# Nanobody interface review: a STAS domain-containing protein

The target is a STAS domain-containing protein from Cerasicoccus.

Target sequence: MSTEHFTVQDLENGRLILLQGQLHAAACGSMNDDLLAVCEETDGPVTFDLGGVSFVASSFLRTVLTVNRAKARDAGFAIINVQPEVKKVFKMAGLWDALGMSKTN

Starting nanobody, numbered sequentially along the chain: QVQLQESGGGLVQPGGSLRLSCIASGRTLSSFSVGWFRQVPGKERTFVSGIFWSDGLTYYVNSVKGRFTISRDRAKNTVYLQMNSLKPEDTAVYYCAAVDDETYHEYWGQGTQVTVSS

A model of the two together, with the target as the first chain:
């Protein structure tokens, strides 16, 4: 599945979701629903790759939290390749720590 | 402009409880994420708990899950942190912070001391 802001790659175990662009509030409307749907239909772990993402709106942060609650305890959820400016947003909102992203390994 | 005032800190024994309050003035919090951070002298301020004001969605650092509860009172423009089963490691200055959901401009309170000691 591919949209303007993300591509889904099937892995042997789970899925990698490659996000890109500036995820402003206007962009996040249908994108967030599509992300939730992809995550709900995935039996294995889900990884968000934010390497192509230069900005995120707060509605995206809420979607990340929702996915984490659904996936992290059972199948697994991870976020990788977060750019410095987006990391600052995650930290200011407290999600960097709440999602356990301050831990090594 | 948003102005935040914390209250409710104090000295408690291990296993005790405290309830922190953060009253906001100047603007409504409808477009804000509000949270609690804490700081031990000589260390960086660290996240404790947050709430998205618009829908009430809450989140916590793992070390406080099950012990701390964040909540909001929309009518009083106030955020609370109920702190139960307190441990000496919870000793810190607790800060309330509000972050605008669109601009990410930060507003901080002055802090309230929480001391957990026998």
């Amino acid at each position: 599945m591919s949209t303007e802001h993300f591509t889904v790659q099937d892995l042997e175990n789970g899925r990698l979701i490659l996000l890109q662009g500036q995820l402003h509030a206007a962009a996040c409307g249908s994108m967030n629903d599509d992300l939730l749907a992809v995550c709900e239909e995935t039996d294995g772990p889900v990884t968000f790759d934010l390497g192509g993402v230069s900005f995120v709106a707060s509605s995206f942060l809420r979607t990340v939290l929702t996915v984490n609650r659904a996936k992290a305890r059972d199948a697994g959820f991870a976020i990788i390749n977060v750019q410095p400016e987006v990391k600052k947003v995650f930290k200011m909102a407290g999600l960097w720590d709440a999602l356990g992203m301050s831990k090594t390994n | 402009q948003v102005q935040l005032q914390e209250s409710g800190g104090g000295l408690v024994q291990p296993g005790g409880s405290l309830r922190l309050s953060c009253i906001a003035s100047g603007r409504t919090l409808s477009s804000f994420s509000v949270g609690w951070f804490r700081q031990v002298p000589g260390k960086e301020r660290t996240f404790v708990s947050g709430i998205f004001w618009s829908d009430g969605l809450t989140y916590y650092v793992n070390s406080v899950k099950g012990r701390f509860t964040i909540s909001r009172d929309r009518a009083k423009n106030t955020v609370y942190l109920q702190m139960n089963s307190l441990k000496p490691e919870d000793t810190a200055v607790y800060y309330c912070a509000a972050v605008d959901d669109e601009t990410y401009h930060e507003y901080w309170g002055q802090g309230t001391q929480v001391t957990v000691s026998s």

All structures and binding changes described here come from computational prediction, with no laboratory measurement.

## CDR2 and CDR3 across the target surface

Design 1 applies p.Leu57Phe + p.Val99Leu to the starting nanobody. Leu57, in CDR2, lies against the target's helical Arg62, Leu65 and Arg69, while Val99, in CDR3, touches target Met92. The modelled interface improves greatly, making this the running best. Phe57 rests on target Leu65 and Arg69, and Leu99 reaches target Ala93 as well as Met92. The larger hydrophobic side chains probably fill the interface more fully, though this comparison cannot divide the credit.

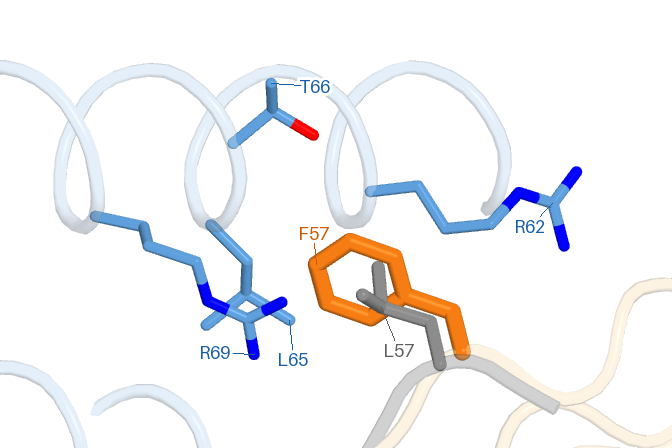
Binder p.Leu57Phe beside target Arg62, Leu65, Thr66 and Arg69, with the old side chain gray, the new one orange and target residues blue. In every panel, a dashed line is a polar contact in that particular model; the text goes by what most predictions agree on, which may be fewer bonds.

Design 2 tries p.Tyr59Val + p.Asp101Gly. Tyr59, in CDR2, covers the target's Leu65, Ala93, Gly94 and Leu95 and hydrogen-bonds to the Ala93 backbone; Asp101, in CDR3, touches target Ser58. The pair is predicted to impair binding and is dropped. Val59 only grazes target Leu65 and Ala93, Gly101 is left with a faint contact to target Phe55, and framework Phe47 loses target Asp97. Shortening either side chain could account for the loss.

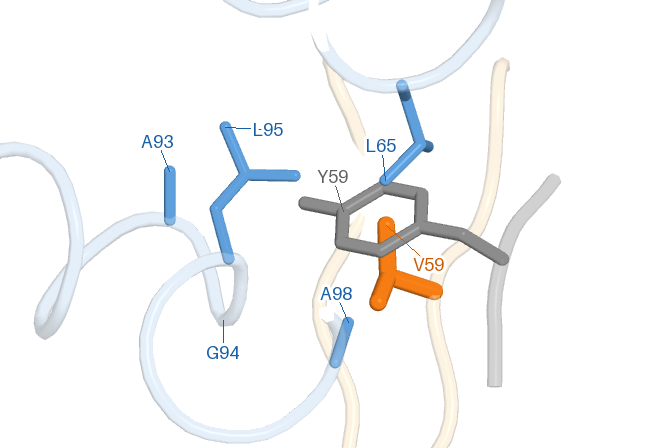
Binder p.Tyr59Val with target Leu65, Ala93, Gly94, Leu95 and Ala98.

Design 3 makes p.Glu106Leu, at a CDR3 position that touches target Met92. It is expected to enhance affinity and becomes the running best. Leu106 keeps that contact, and binder Tyr104 now meets the same methionine. Elsewhere, binder Phe47 picks up target Ala98 and binder Phe57 picks up target Arg62. Leucine probably suits the nonpolar methionine better than a carboxylate, which is costly to shield from water.

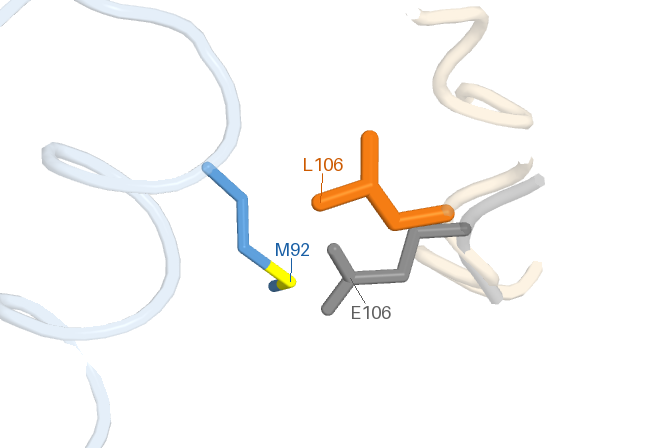
Binder p.Glu106Leu next to target Met92.

Design 4 combines p.Phe52Leu + p.Tyr104Phe. Phe52, in CDR2, sits against target Arg62 and Leu65. Tyr104 contacts the target's Phe55, Val89 and Met92 and hydrogen-bonds to its backbone at Val56 and Ser58. This design is predicted to bind much worse, so neither substitution stays. Leu52 retains only target Arg62, while Phe104, lacking a hydroxyl, loses the backbone bonds and also target Met92. Reduced packing and lost hydrogen bonding may both contribute.

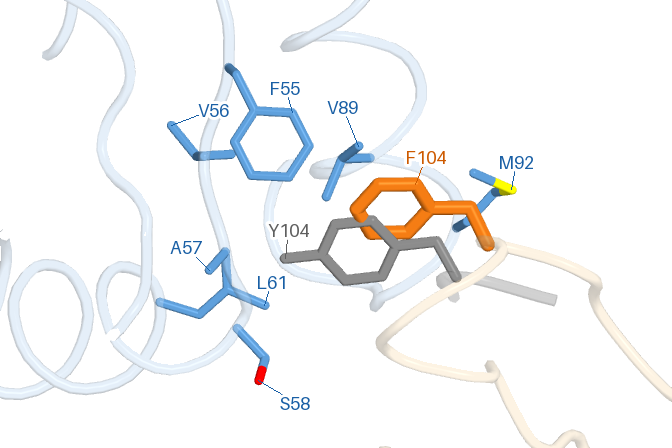
Binder p.Tyr104Phe among target Phe55, Val56, Ala57, Ser58, Leu61, Val89 and Met92.

## Backbone contacts and the Met92 patch

Design 5 introduces p.Thr58Ile in CDR2, where the threonine's backbone hydrogen-bonds to target Arg69. Predicted binding is essentially unchanged, and the running best keeps threonine. Ile58 makes the same bond, although neighbouring Phe57 loses target Arg62. A main-chain interaction needs no particular side chain, which probably explains the tolerance.

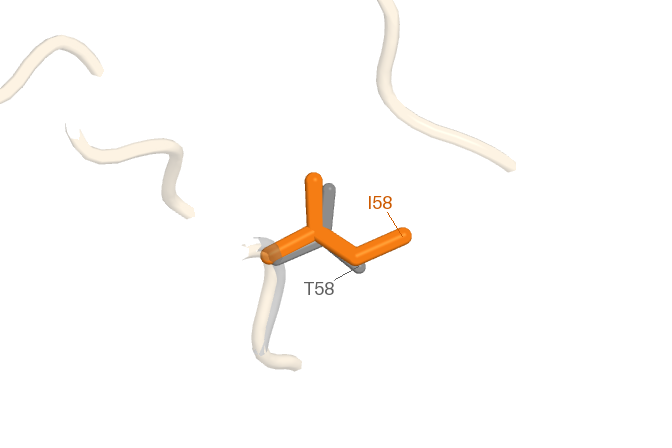
Binder p.Thr58Ile, with no target residue near enough to be drawn.

Design 6 tests p.Leu106His, replacing the leucine that lies against target Met92. The modelled interface deteriorates, and leucine is retained. His106 still touches the methionine and even adds a hydrogen bond to its backbone. Taken with the original glutamate, this suggests that a nonpolar side chain is worth more here than an extra polar interaction.

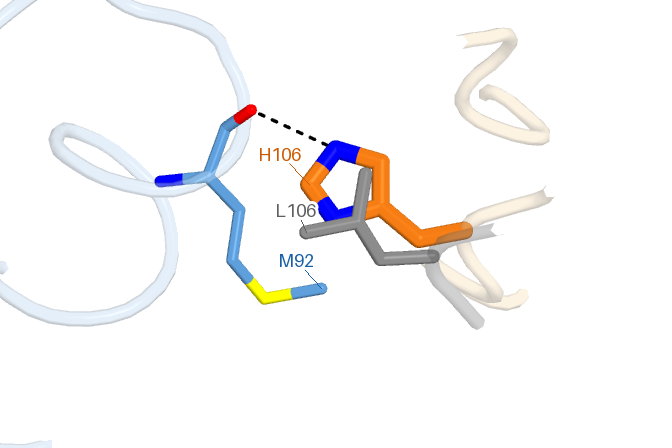
Binder p.Leu106His next to target Met92.

Design 7 brings together p.Asp101Lys + p.Tyr104Asp. Asp101 touches target Ser58, while Tyr104 spans target Phe55, Val89 and Met92 and bonds to the Val56 and Ser58 backbone. The combination is expected to reduce affinity and is set aside. Asp104 merely brushes target Val89 and Met92. Lys101 takes over the bond to target Val56 and contacts Ser58, Leu61 and Val89. It appears to occupy part of the tyrosine's site, but charged side chains are probably a poor replacement for a ring among these hydrophobic residues.

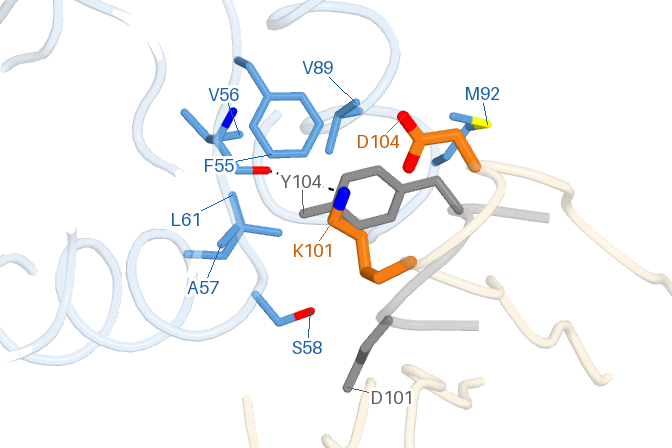
Binder p.Asp101Lys + p.Tyr104Asp with target Phe55, Val56, Ala57, Ser58, Leu61, Val89 and Met92.

Design 8 carries p.Tyr59Asn alone. The tyrosine lies across target Leu65, Ala93 and Leu95 and bonds to the Ala93 backbone. A large loss of affinity is predicted, so Tyr59 stays. Asn59 preserves the hydrogen bond but none of the ring's packing. The pose shifts, with binder Phe47 leaving target Asp97 and Ala98 for Met92 and Ala93. The bond alone seems insufficient to hold the nanobody in its previous position.

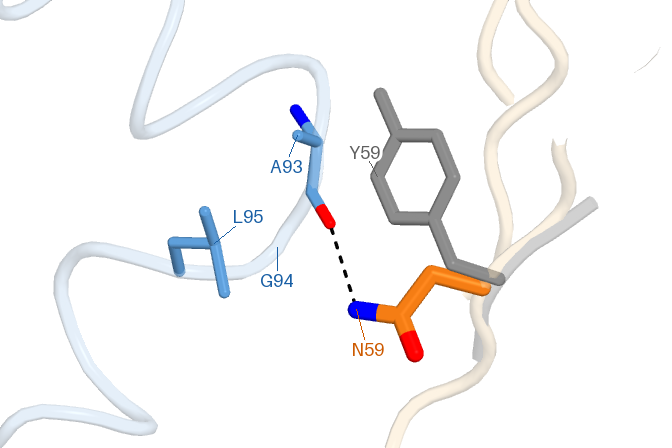
Binder p.Tyr59Asn near target Ala93, Gly94 and Leu95, with the old binder overlaid on the new pose.

## CDR1 and the Arg62 helix

Design 9 makes p.Ser33Ile in CDR1, where serine has no steady contact with the target. The substitution is predicted to improve binding and joins the running best. Ile33 lies only lightly against target Ser58, Leu61 and Ala93. Nearby, binder Phe52 gains target Leu61, and binder Asp101 forms a hydrogen bond to target Ser58. Isoleucine may fill a small gap and settle its neighbours, since its own contacts explain little.

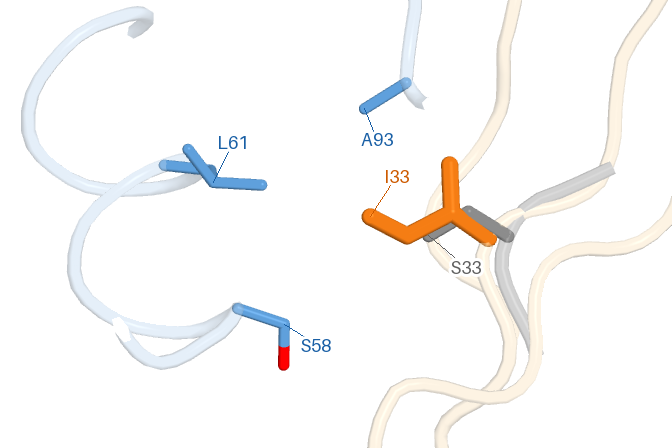
Binder p.Ser33Ile near target Ser58, Leu61 and Ala93.

Design 10 is the reversion p.Phe57Leu, at the ring that covers target Arg62, Leu65 and Arg69. It is predicted to bind worse, and phenylalanine remains. Leu57 keeps target Arg62 and Leu65 but misses Arg69. This isolates a benefit of Phe57, probably because a broad aromatic face lies well against both leucine and the long arginine side chains.

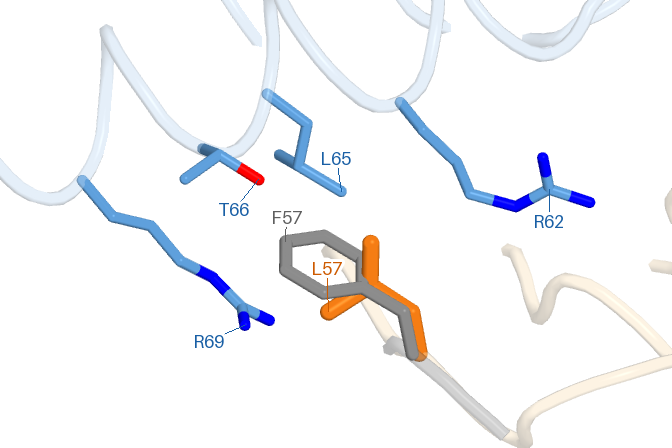
Binder p.Phe57Leu with target Arg62, Leu65, Thr66 and Arg69.

Design 11 tries p.Asp55Glu in CDR2, where aspartate forms a salt bridge with target Arg62. The modelled interface is about as good as before, and Asp55 is kept. Glu55 maintains the bridge and adds some packing against the arginine. Either acid appears able to reach this flexible partner, so the extra length brings no clear advantage.

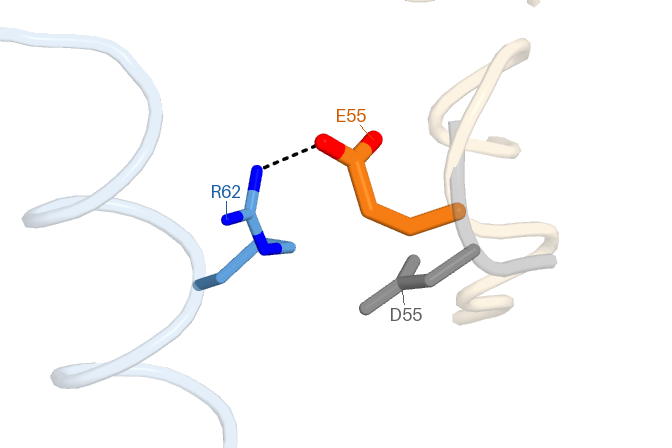
Binder p.Asp55Glu with target Arg62.

Design 12 pairs p.Phe57Pro + p.Leu99Lys. Phe57 rests on target Arg62, Leu65 and Arg69, and Leu99 on target Met92 and Ala93. The modelled interface deteriorates sharply, leaving the running best in place. Pro57 only skims its three partners. Lys99 keeps target Ala93 and bonds to Ser58 but gives up Met92, while binder Phe47 loses target Asp97. Lost aromatic coverage, proline's backbone constraint and a charge in a hydrophobic patch are all plausible causes.

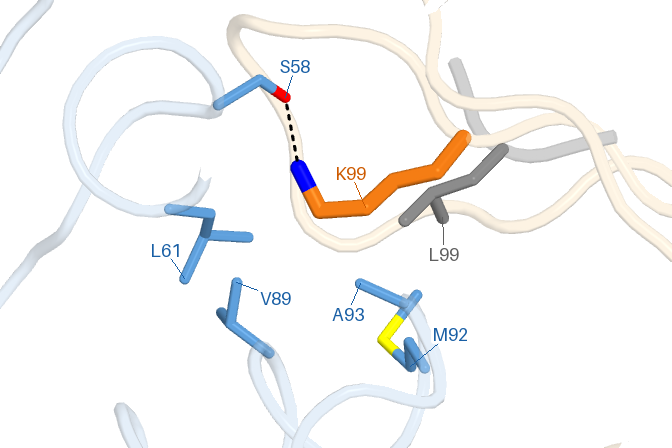
Binder p.Leu99Lys with target Ser58, Leu61, Val89, Met92 and Ala93.

Design 13 applies p.Phe57Leu + p.Leu106Glu, reverting the ring on target Arg62, Leu65 and Arg69 and the leucine on target Met92. This is expected to reduce affinity greatly and is not adopted. Leu57 again misses target Arg69, Glu106 still touches Met92, and binder Phe47 loses target Asp97 and Ala98. The drop exceeds that of design 10, consistent with Leu106 contributing separately from Phe57.

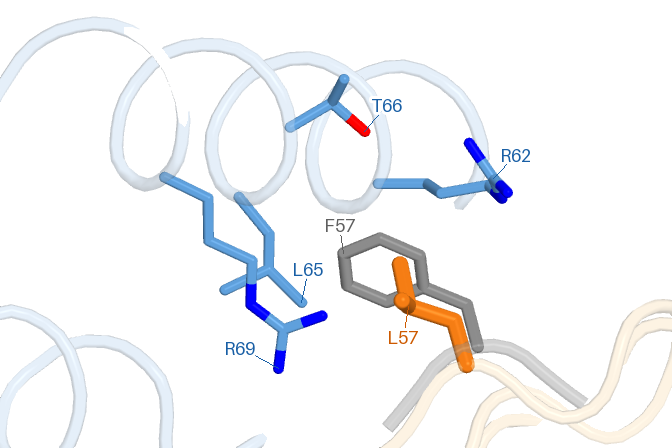
Binder p.Phe57Leu beside target Arg62, Leu65, Thr66 and Arg69.

## Around target Ala93 and the Phe55 loop

Design 14 tests p.Ile33Phe, at the position in light contact with target Ser58, Leu61 and Ala93. It is predicted to impair binding severely, so isoleucine stays. Phe33 settles against target Ala93, but binder Phe47 loses target Asp97 and Ala98. The ring may be too bulky for this space, disturbing the fit farther along the interface.

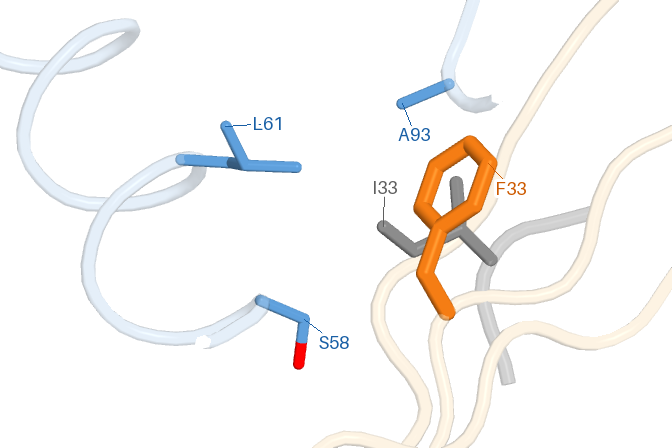
Binder p.Ile33Phe near target Ser58, Leu61 and Ala93.

Design 15 combines p.Ile33Tyr + p.Tyr59Phe. Ile33 grazes target Ser58, Leu61 and Ala93, while Tyr59 touches target Leu65 and Leu95 and bonds to the Ala93 backbone. The design is predicted to bind far worse and is discarded. Phe59 keeps both leucine contacts, but the bond to target Ala93 now comes from Tyr33, and binder Phe47 again loses target Asp97 and Ala98. Because a ring at position 33 is damaging by itself in design 14, the cost of removing the Tyr59 hydroxyl remains unknown.

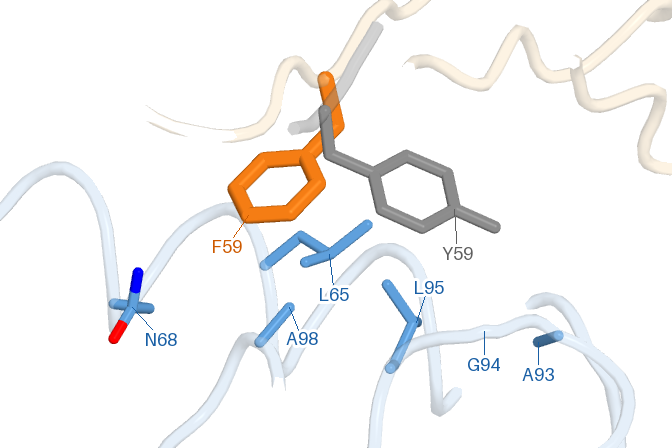
Binder p.Tyr59Phe with target Leu65, Asn68, Ala93, Gly94, Leu95 and Ala98.

Design 16 makes p.Tyr59Ile, replacing the residue that spans target Leu65 and Leu95 and bonds to the Ala93 backbone. The modelled interface deteriorates greatly, and tyrosine is retained. Ile59 touches target Leu65 and Ala93 but loses Leu95 and the hydrogen bond. Binder Phe47 gives up packing against target Asp97 and Ala98, and binder Leu99 loses target Ala93. Hydrophobicity alone seems insufficient without the tyrosine's reach and polar tip.

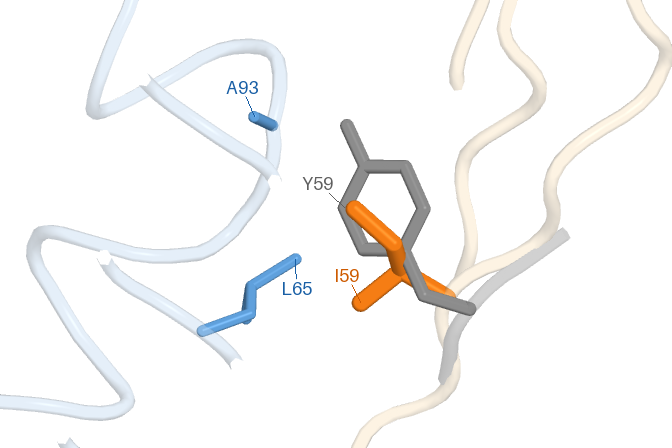
Binder p.Tyr59Ile near target Leu65 and Ala93, with the old binder overlaid on the new pose.

Design 17 introduces p.Tyr104Asn where the tyrosine contacts target Phe55, Val89 and Met92 and bonds to the Val56 and Ser58 backbone. Affinity is expected to fall, so the running best stands. Of those partners, Asn104 keeps only Val89. It is probably too short to cover the hydrophobic patch or reach the backbone beyond it.

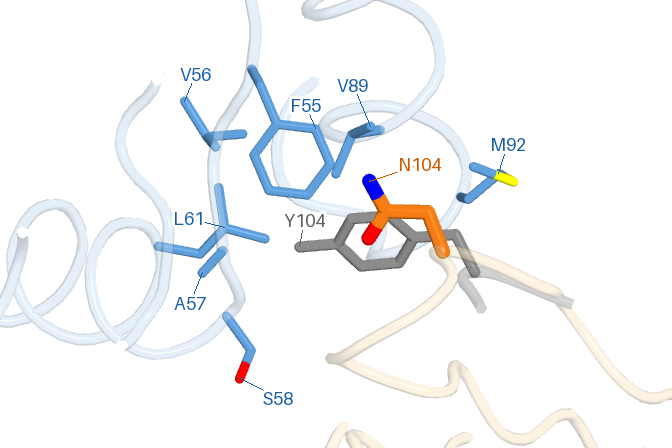
Binder p.Tyr104Asn among target Phe55, Val56, Ala57, Ser58, Leu61, Val89 and Met92.

Design 18 tries p.Phe52Tyr + p.Tyr104Phe. Phe52 lies against target Leu61, Arg62 and Leu65, while Tyr104 has its contacts with target Phe55, Val89 and Met92 and its bonds to Val56 and Ser58. The pair is predicted to impair binding and is not kept. Tyr52 gains a bond to the target's Arg62 backbone but loses Leu61. Phe104 touches target Ser58, Leu61, Val89 and Met92 without hydrogen bonding. The missing hydroxyl is a plausible cause, as in design 4, but neither design separates it from a change at position 52.

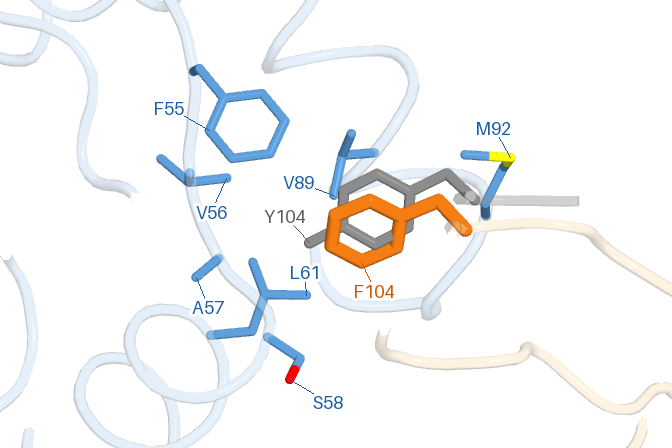
Binder p.Tyr104Phe with target Phe55, Val56, Ala57, Ser58, Leu61, Val89 and Met92.

## What this target wants from a binder

The best overall is design 9, carrying p.Ser33Ile + p.Leu57Phe + p.Val99Leu + p.Glu106Leu. It is predicted to bind far better than the starting nanobody, and its interface is modelled with confidence.

Final sequence: QVQLQESGGGLVQPGGSLRLSCIASGRTLSSFIVGWFRQVPGKERTFVSGIFWSDGFTYYVNSVKGRFTISRDRAKNTVYLQMNSLKPEDTAVYYCAALDDETYHLYWGQGTQVTVSS

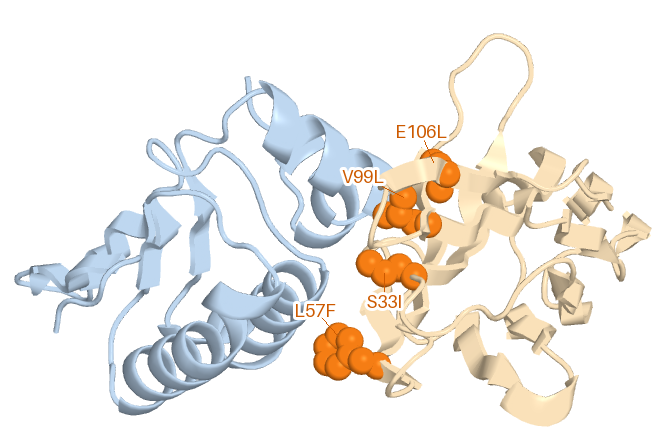
The final complex, with the target pale blue, the binder pale orange and side chains that differ from the start shown as orange spheres.

The predictions favor hydrophobic coverage of the target's helices, anchored by hydrogen bonds to its backbone. Binder Tyr59 combines these roles at target Leu65, Leu95 and Ala93, and binder Tyr104 does so between target Val89, Met92 and the loop at Phe55 and Val56. No design replacing either tyrosine matches the running best, and asparagine or isoleucine at position 59 is especially costly.

Along the target's Arg62 helix, the predictions favor phenylalanine at binder position 57 and accept either acid at 55. Binder Phe52 is worth keeping, though it is never varied alone, while position 58 works through its backbone and accepts threonine or isoleucine. Against target Met92, leucine is preferred at binder position 106. Binder Leu99 fits the same pattern and Asp101 supplies a bond to target Ser58, but neither effect is isolated. Binder position 33 favors isoleucine over serine or an aromatic ring.

The predictions discourage polar or charged side chains against target Met92, smaller replacements for the interface aromatics, and extra bulk at binder position 33. They also suggest preserving the fit of framework Phe47 against target Asp97 and Ala98, which is disrupted in many of the weakest modelled designs.